# Review of antibody Fv variants against 2-aminomuconate deaminase

The target is 2-aminomuconate deaminase from Mycobacteriaceae, or possibly one domain of it.

Target sequence: MTISYSSPEVGYLDQTAFKKLGFTQNVWAGDTLYLSGIAPFTGGDPEFVVEGIGSMKEQAAFILDILLKLLEAEGLTYSNLVALTVYVTSSEEFFGVAPLLVEAFGDRAPTQTLVGVSELAHPEQRIEITAIAVRG

Starting Fv: VH: QVQLQESGPGLVKPSQTLSLTCSFSGFPGTPSSVEIGWIRQPSGKGLEWLAHILHKDEKYYNPSLKSRLTISKDTSKNQVSLKITSVTAADTAVYFCARIIVIFQVLLSWGQGTLVTVSS VL: DIQMTQSTSSLSASVGDRVTITCRASQSADGKVNWYQQKPGKAVKLLIYWADDLVSGVPSRFSGSGSGTDYTLTISSLQQEDFATYFCQQEEDNRRTFGQGTKLEIK

Here is the predicted structure of the unmutated complex.
């Protein structure tokens, strides 16, 4: 089984962030792609700039855009997604955002787990999404 | 850009309480999300970290000074305050506030500093 | 607490020189060493974070290196505006300690 690592430059985090925080954005294990959790940030050199401050919906929209770009860098689309875990600071706020996911995934929605958490990596962050995708 | 401005009394008598204020502006987000540390520098000496306050009102103090320090945040005024009780001449210094980037624990943006002299 | 030692308190150099400033940690700082520049009448400026990463907007003539207990800041071609005092700093468990500082002066 071949394992490969990449952190594509798609308008997300600075390459310094991956190096210093010790993680890889995209990891293939055979035909399965594992994606690190996507936060609604840019930058990380050293300041992280939150996209969509004050709005979980805007943060989710940014995350979905980055997710698509990360998949496209591997020759995939949203339809290759098999599993998502969604971390939120408010489940109530997330239910107002869920239609955005319906719009993005349509009839090929991956599995989804919603987890409420007390905090995420940045004080203004309300949502983070991690994903698994497969070829074909 | 985030801008920070320290203000203080200039002169304080021994045994009194020194009160310092850091006013912040240009912060992207809510005032409660601001994370500020205090650092001082006695004349001709190095930098000494005093305290910092994080977005959930978590507070950390230099252990050697902890019994004398109180840090607080007033989000309605965009201010972080530091109090130092029972001051002596050893507390004469330039006092700085600085914005923390927590993920890397760095002091990214600093104020210009304010001199406080403890003298009879 | 990790103590940070800058054994050189003052350096003299000329514009155009290559300058290296050193900092030693009393135990491993795990690469979490930052460098600051202080000039009279100006705000302290973060230059390098986590040993070797240049802050966005800082001139590329500044670089950092090191691991474990030994860290350096290098200025490849000294400019007039670089005459300042330089501090190393580390963080452990939400506590911060600074080196004593190295003053870089015009020769």
């Amino acid at each position: 089984m071949t394992i490969s690592y990449s952190s594509p430059e798609v308008g997300y985090l600075d390459q310094t962030a991956f190096k210093k925080l010790g993680f890889t954005q995209n990891v293939w294990a055979g035909d399965t792609l594992y994606l690190s959790g996507i936060a609604p940030f840019t930058g990380g050199d050293p300041e992280f700039v939150v996209e969509g401050i004050g709005s979980m919906k805007e943060q989710a929209a940014f995350i979905l855009d980055i997710l698509l770009k990360l998949l496209e860098a591997e020759g995939l689309t949203y339809s290759n997604l098999v599993a998502l875990t969604v971390y939120v600071t408010s489940s109530e706020e997330f239910f107002g955002v869920a239609p955005l996911l319906v719009e993005a995934f349509g009839d090929r929605a991956p599995t989804q787990t919603l987890v409420g958490v007390s905090e995420l990596a940045h004080p203004e962050q309300r949502i983070e999404i991690t994903a698994i995708a497969v070829r074909g | 850009q985030v801008q920070l401005q320290e203000s203080g009394p200039g002169l304080v008598k021994p045994s009194q309480t020194l009160s310092l204020t850091c006013s912040f502006s240009g912060f992207p987000g809510t005032p409660s999300s601001v994370e500020i540390g205090w650092i001082r520098q006695p004349s001709g000496k190095g930098l000494e970290w005093l305290a910092h306050i994080l977005h959930k009102d978590e507070k950390y103090y230099n252990p050697s000074l902890k019994s004398r320090l109180t840090i607080s945040k007033d989000t309605s005024k965009n201010q972080v305050s530091l109090k130092i009780t029972s001051v002596t001449a050893a507390d004469t210094a330039v006092y700085f506030c600085a914005r923390i980037i927590v993920i890397f624990q760095v002091l990214l943006s600093w104020g210009q500093g304010t001199l406080v002299t403890v003298s009879s | 607490d990790i103590q940070m030692t800058q054994s050189t308190s003052s350096l003299s150099a000329s514009v155009g020189d290559r300058v290296t400033i050193t900092c030693r940690a009393s135990q491993s700082a795990d690469g979490k060493v930052n460098w600051y520049q202080q000039k009279p009448g100006k705000a302290v400026k973060l230059l390098i974070y986590w040993a070797d990463d240049l802050v966005s907007g800082v001139p590329s003539r500044f670089s950092g290196s090191g691991s474990g207990t030994d860290y350096t800041l290098t200025i490849s071609s000294l400019q007039q505006e670089d005459f300042a005092t330089y501090f190393c700093q580390q963080e452990e468990d939400n506590r911060r300690t600074f080196g004593q500082g190295t003053k870089l002066e015009i020769k």

The site combines a helical stretch (T16, A17, K20, L21) with two loop regions. One includes G44, D45, P46, E47, F48 and I53, and the other E119, A121, H122, P123 and E124.

Binder residues carry the prefix VH or VL, and unprefixed residues belong to the target. Numbering is sequential along each chain and follows no antibody scheme. All structures and binding effects here are computed, and none has been measured. Each trial modifies the working design, the best variant so far, and is ranked against it.

## Trial 1: VH L108N and VL Y49Q

VH L108 rests against P46 and E47. VL Y49, a framework residue, lies over D45 and P46 and hydrogen-bonds to D45 and the G44 backbone. Predicted affinity is far lower with the two replacements, and neither is kept. No reliable bound structure emerges. Lost packing around P46 is a plausible cause, though the two effects cannot be separated.

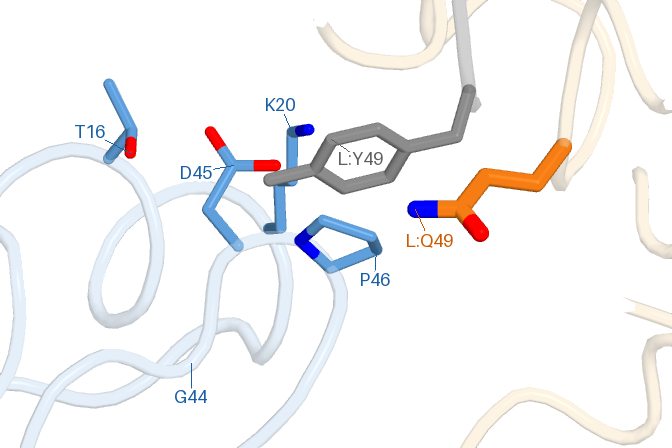
VL Y49Q near G44, D45 and P46, with the old side chain in gray, the new one in orange and target residues in blue. The close-ups each come from a single predicted structure, whose polar contacts are dashed; the text goes by what most predictions agree on, which may be fewer bonds.

## Trial 2: VH S33V and VL S56D

VH S33 in CDR-H1 hydrogen-bonds to E124, while VL S56 in CDR-L2 only grazes D45. The pair is expected to hurt binding and is dropped. The valine touches P123 and E124 without that hydrogen bond, and the aspartate remains at the edge of D45. Nearby, VH K56 loses its bond to the S118 backbone. The missing bonds and the added charge near an acid may both contribute.

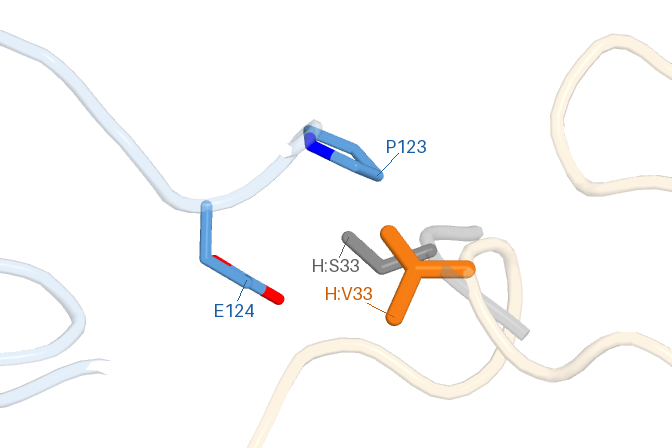
VH S33V beside P123 and E124.

## Trial 3: VH G29R and VH K56Q

VH G29 in CDR-H1 brushes I53 and E124. VH K56 in CDR-H2 lies against E119 and bonds to the S118 backbone. The combination is computed to be strongly unfavorable and is discarded. The Fv cannot be placed with confidence, so contacts offer no explanation. Arginine may crowd the loop, or the lysine's charge may matter near E119.

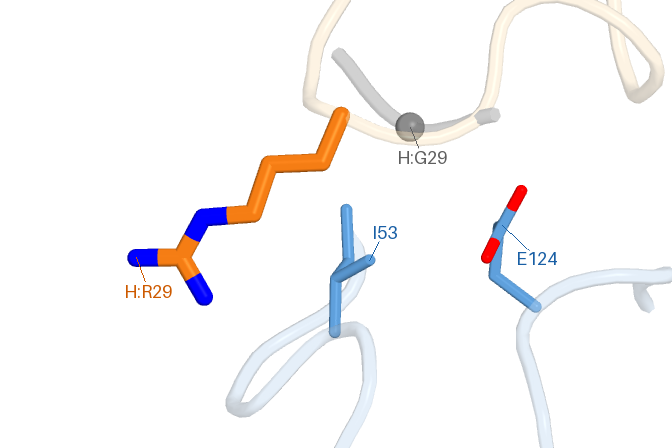
VH G29R with I53 and E124.

## Trial 4: VL Y49M

Methionine replaces the tyrosine that covers D45 and P46 and bonds to D45 and the G44 backbone. Predicted affinity is much lower, so tyrosine stays. Methionine retains only the P46 contact. VL D53 also loses its salt bridge to K20 and sits close to the like-charged D45. A flexible side chain probably supports this loop less well than a broad aromatic ring.

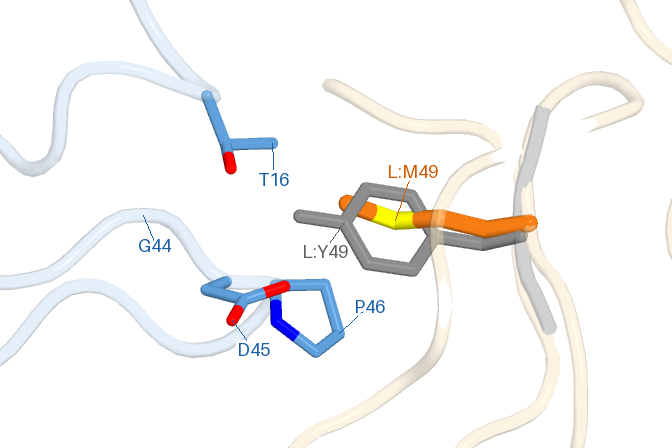
VL Y49M among T16, G44, D45 and P46.

## Trial 5: VL D53S

VL D53 in CDR-L2 touches T16 and forms a salt bridge with K20. Serine is expected to help binding and enters the working design. It hydrogen-bonds to K20, while VL Y49 loses its bond to G44. Because VL D52 already pairs with K20, a second acid may add less attraction there than repulsion from nearby D45.

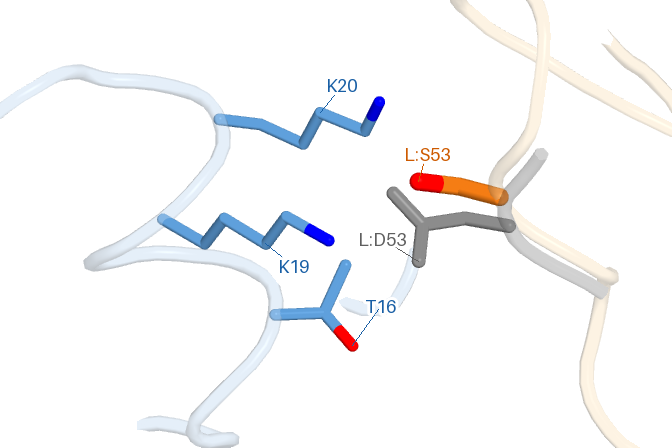
VL D53S alongside T16, K19 and K20.

## Trial 6: VH I103Y and VH F104M

In CDR-H3, VH I103 contacts L21, F48 and A121, and VH F104 contacts K20, L21, P46 and F48. Predicted affinity is essentially unchanged, and the working design stands. The tyrosine meets F48 and H122 and bonds to the F48 backbone, while the methionine reaches A17, L21 and P46. VL W50 loses contact with L21. Gains and losses may cancel.

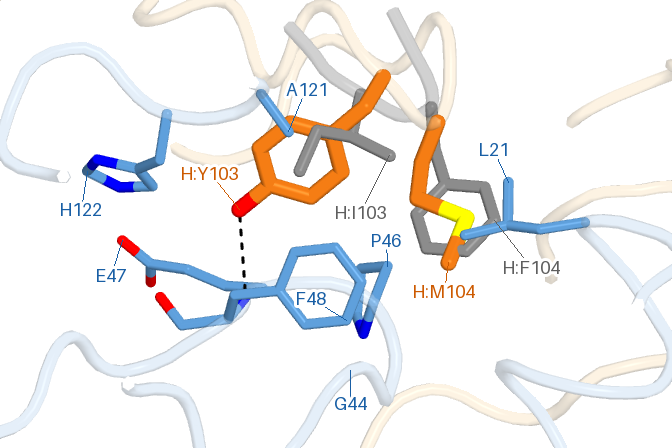
VH I103Y and VH F104M with L21, P46, F48, A121 and H122.

## Trial 7: VL Y49E and VL L54F

VL Y49 still bonds to D45 and lies against it and P46. VL L54 in CDR-L2 has only marginal contact with D45. These replacements are expected to hurt binding severely and are not kept. No dependable complex is predicted. Exchanging the ring for a negative charge beside D45 is a likely liability, although the phenylalanine could also contribute.

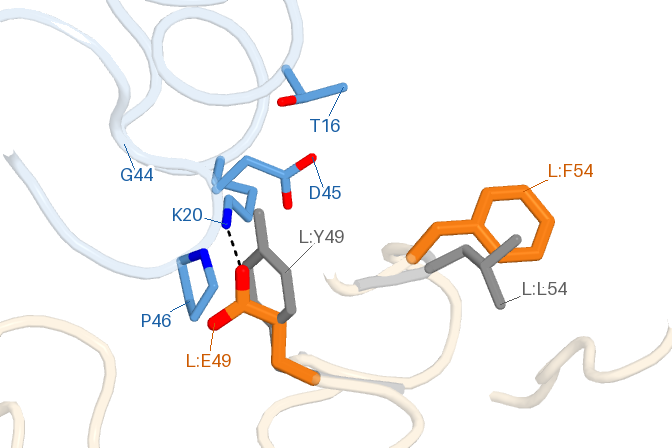
VL Y49E and VL L54F near G44, D45 and P46.

## Trial 8: VL Y49G and VL D52Y

This trial changes the same tyrosine over D45 and P46, along with VL D52, the CDR-L2 salt-bridge partner of K20. The result is computed to be highly unfavorable, and both original residues remain. The bound arrangement is uncertain. Glycine cannot supply the ring's packing, nor tyrosine the aspartate's charge, and either loss could matter.

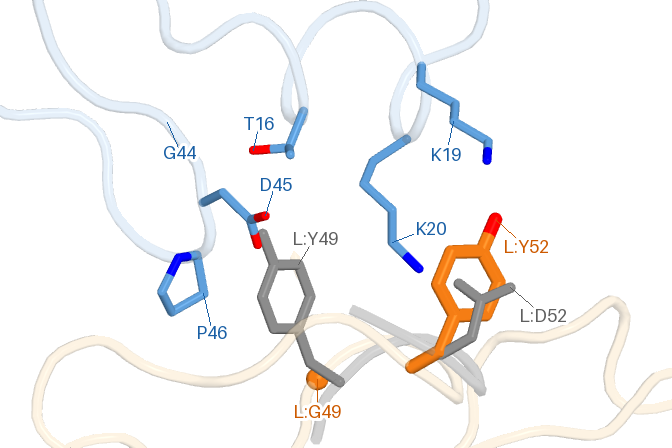
VL Y49G and VL D52Y with K20, D45 and P46.

## Trial 9: VH I101F

VH I101 in CDR-H3 sits against E47. Phenylalanine is computed to be about neutral, so isoleucine stays. The ring spreads across P46, E47 and F48, but VH V106 loses contact with P46. The larger residue may mostly redistribute packing between neighbors.

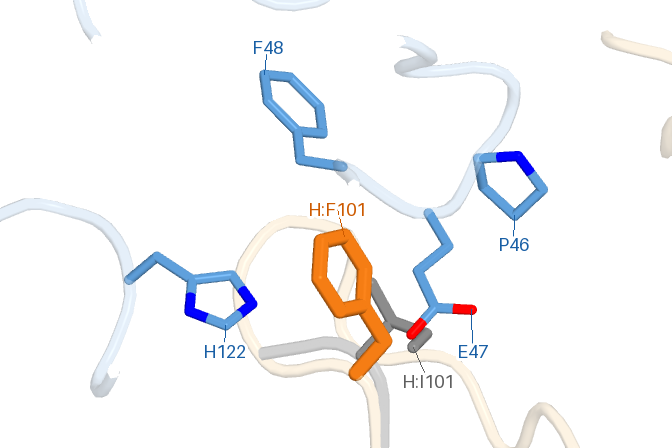
VH I101F beside P46, E47, F48 and H122.

## Trial 10: VH F104Y and VH Q105R

VH F104 nestles among K20, L21, P46 and F48, whereas VH Q105 has no consistent target contact. Predicted affinity is far higher, and both replacements are carried forward. The tyrosine keeps the ring's contacts and adds a hydrogen bond to the G44 backbone, and VH V102 now meets H122 and P123. The arginine finds no steady partner, but it might shape CDR-H3 or attract this acidic site from a distance. Neither replacement can be credited alone.

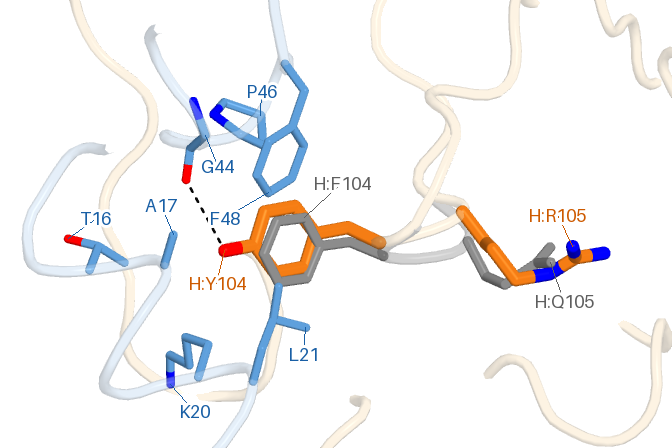
VH F104Y and VH Q105R with K20, L21, G44, P46 and F48.

## Trial 11: VH H55Y and VL Y49R

VH H55 in CDR-H2 leans on P123. VL Y49 now touches T16, D45 and P46 and bonds to D45. The pair is expected to hurt binding greatly and is set aside. No trustworthy placement results. The outcome fits a need for the ring of VL Y49 that positive charge cannot meet, though extra bulk at P123 may also be responsible.

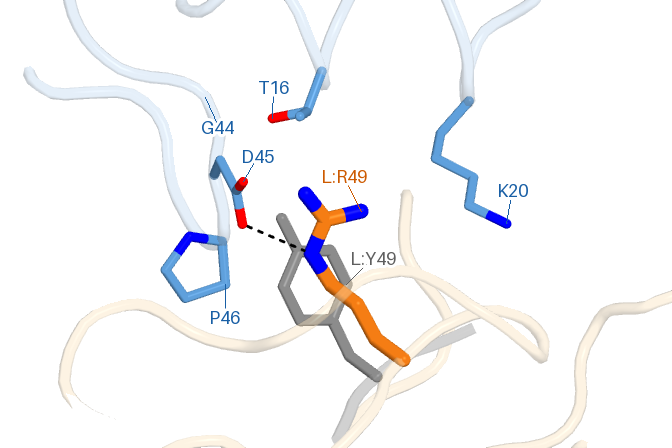
VL Y49R near T16, D45 and P46.

## Trial 12: VH Y104N and VH L108Y

VH Y104 spans K20, L21, P46 and F48 and bonds to G44, while VH L108 now only skims P46 and E47. With both replaced, predicted affinity is lower, and the working design is retained. The asparagine touches P46 and bonds to its backbone, and the new tyrosine also rests on P46. Losing the nonpolar link between helix and loop probably outweighs these contacts.

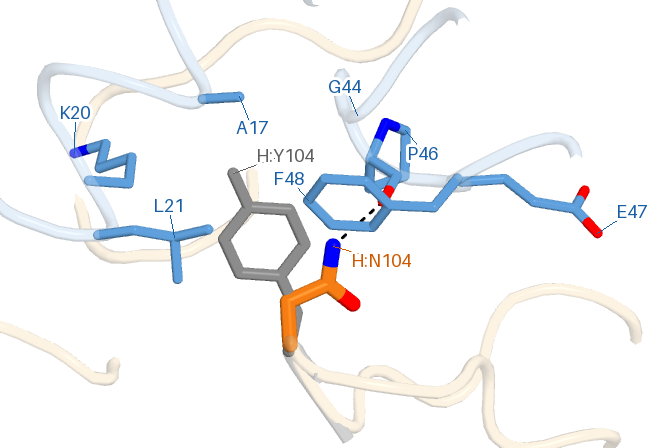
VH Y104N among K20, L21, G44, P46 and F48.

## Trial 13: VH Y104F and VH V106L

VH Y104 lies between helix and loop with its bond to G44, and VH V106 contacts P46. The pair is computed to be favorable and joins the working design. Phenylalanine gives up G44 but keeps the other ring contacts, and leucine stays on P46. VH I103 regains A121, and VL S56 forms a backbone-to-backbone hydrogen bond with D45 as VL Y49 loses its bond to that residue. Leucine may fill the space better, and the hydroxyl at VH 104 appears dispensable in this setting.

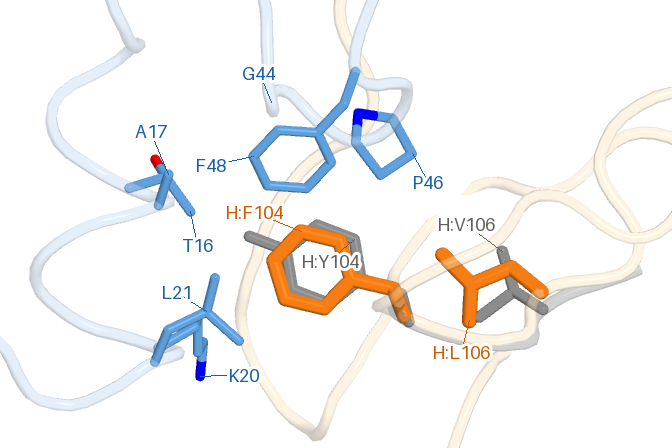
VH Y104F and VH V106L with K20, L21, G44, P46 and F48.

## Trial 14: VH P28S

VH P28 in CDR-H1 rests on I53. Serine makes little difference to predicted affinity, so proline remains. The serine scarcely reaches I53, which suggests that this contact contributes little.

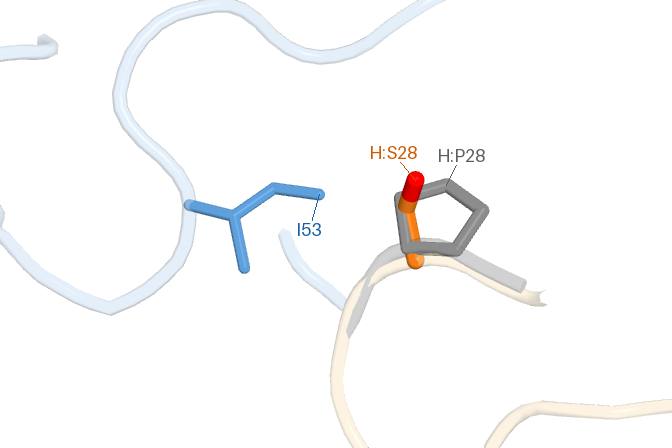
VH P28S beside I53.

## The highest-ranked design

The best variant comes from trial 13. It differs from the start by VL D53S, VH Q105R and VH V106L. Its predicted affinity is far higher than that of the start, and its interface is modelled with confidence.

Final Fv: VH: QVQLQESGPGLVKPSQTLSLTCSFSGFPGTPSSVEIGWIRQPSGKGLEWLAHILHKDEKYYNPSLKSRLTISKDTSKNQVSLKITSVTAADTAVYFCARIIVIFRLLLSWGQGTLVTVSS VL: DIQMTQSTSSLSASVGDRVTITCRASQSADGKVNWYQQKPGKAVKLLIYWADSLVSGVPSRFSGSGSGTDYTLTISSLQQEDFATYFCQQEEDNRRTFGQGTKLEIK

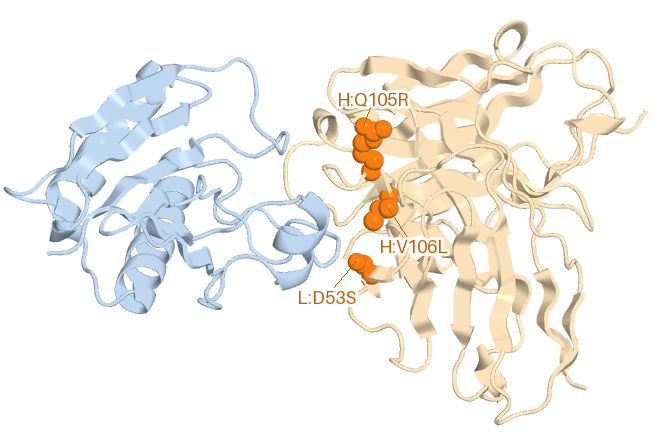
The whole final complex, with the target in pale blue, the binder in pale orange and side chains that differ from the start as orange spheres.

## What this target wants from a binder

The predictions favor nonpolar coverage of L21, P46 and F48. VH I103 and an aromatic residue at VH 104 link the helix to the loop, while VH L106, VL V55 and VL Y49 surround P46. Every variant lacking VL Y49 ranks far lower, although only methionine is tested alone. Its ring probably matters more than its hydrogen bonds, which the best design lacks.

Around this core, the favored design pairs VL D52 with K20, VH R99 with E47 and VH K56 with E119, and it offers E124 the small polar residues VH T30 and VH S33. Serine is preferred to aspartate at VL 53. Arginine at VH 105 belongs to the top variants, but its own contribution is unresolved.

The predictions argue against extra acids near D45, a small polar residue at VH 104 and removal of the polar partners of E119 and E124, though much of that evidence comes from paired replacements. Added aromatic bulk at VH 101 brings no computed benefit.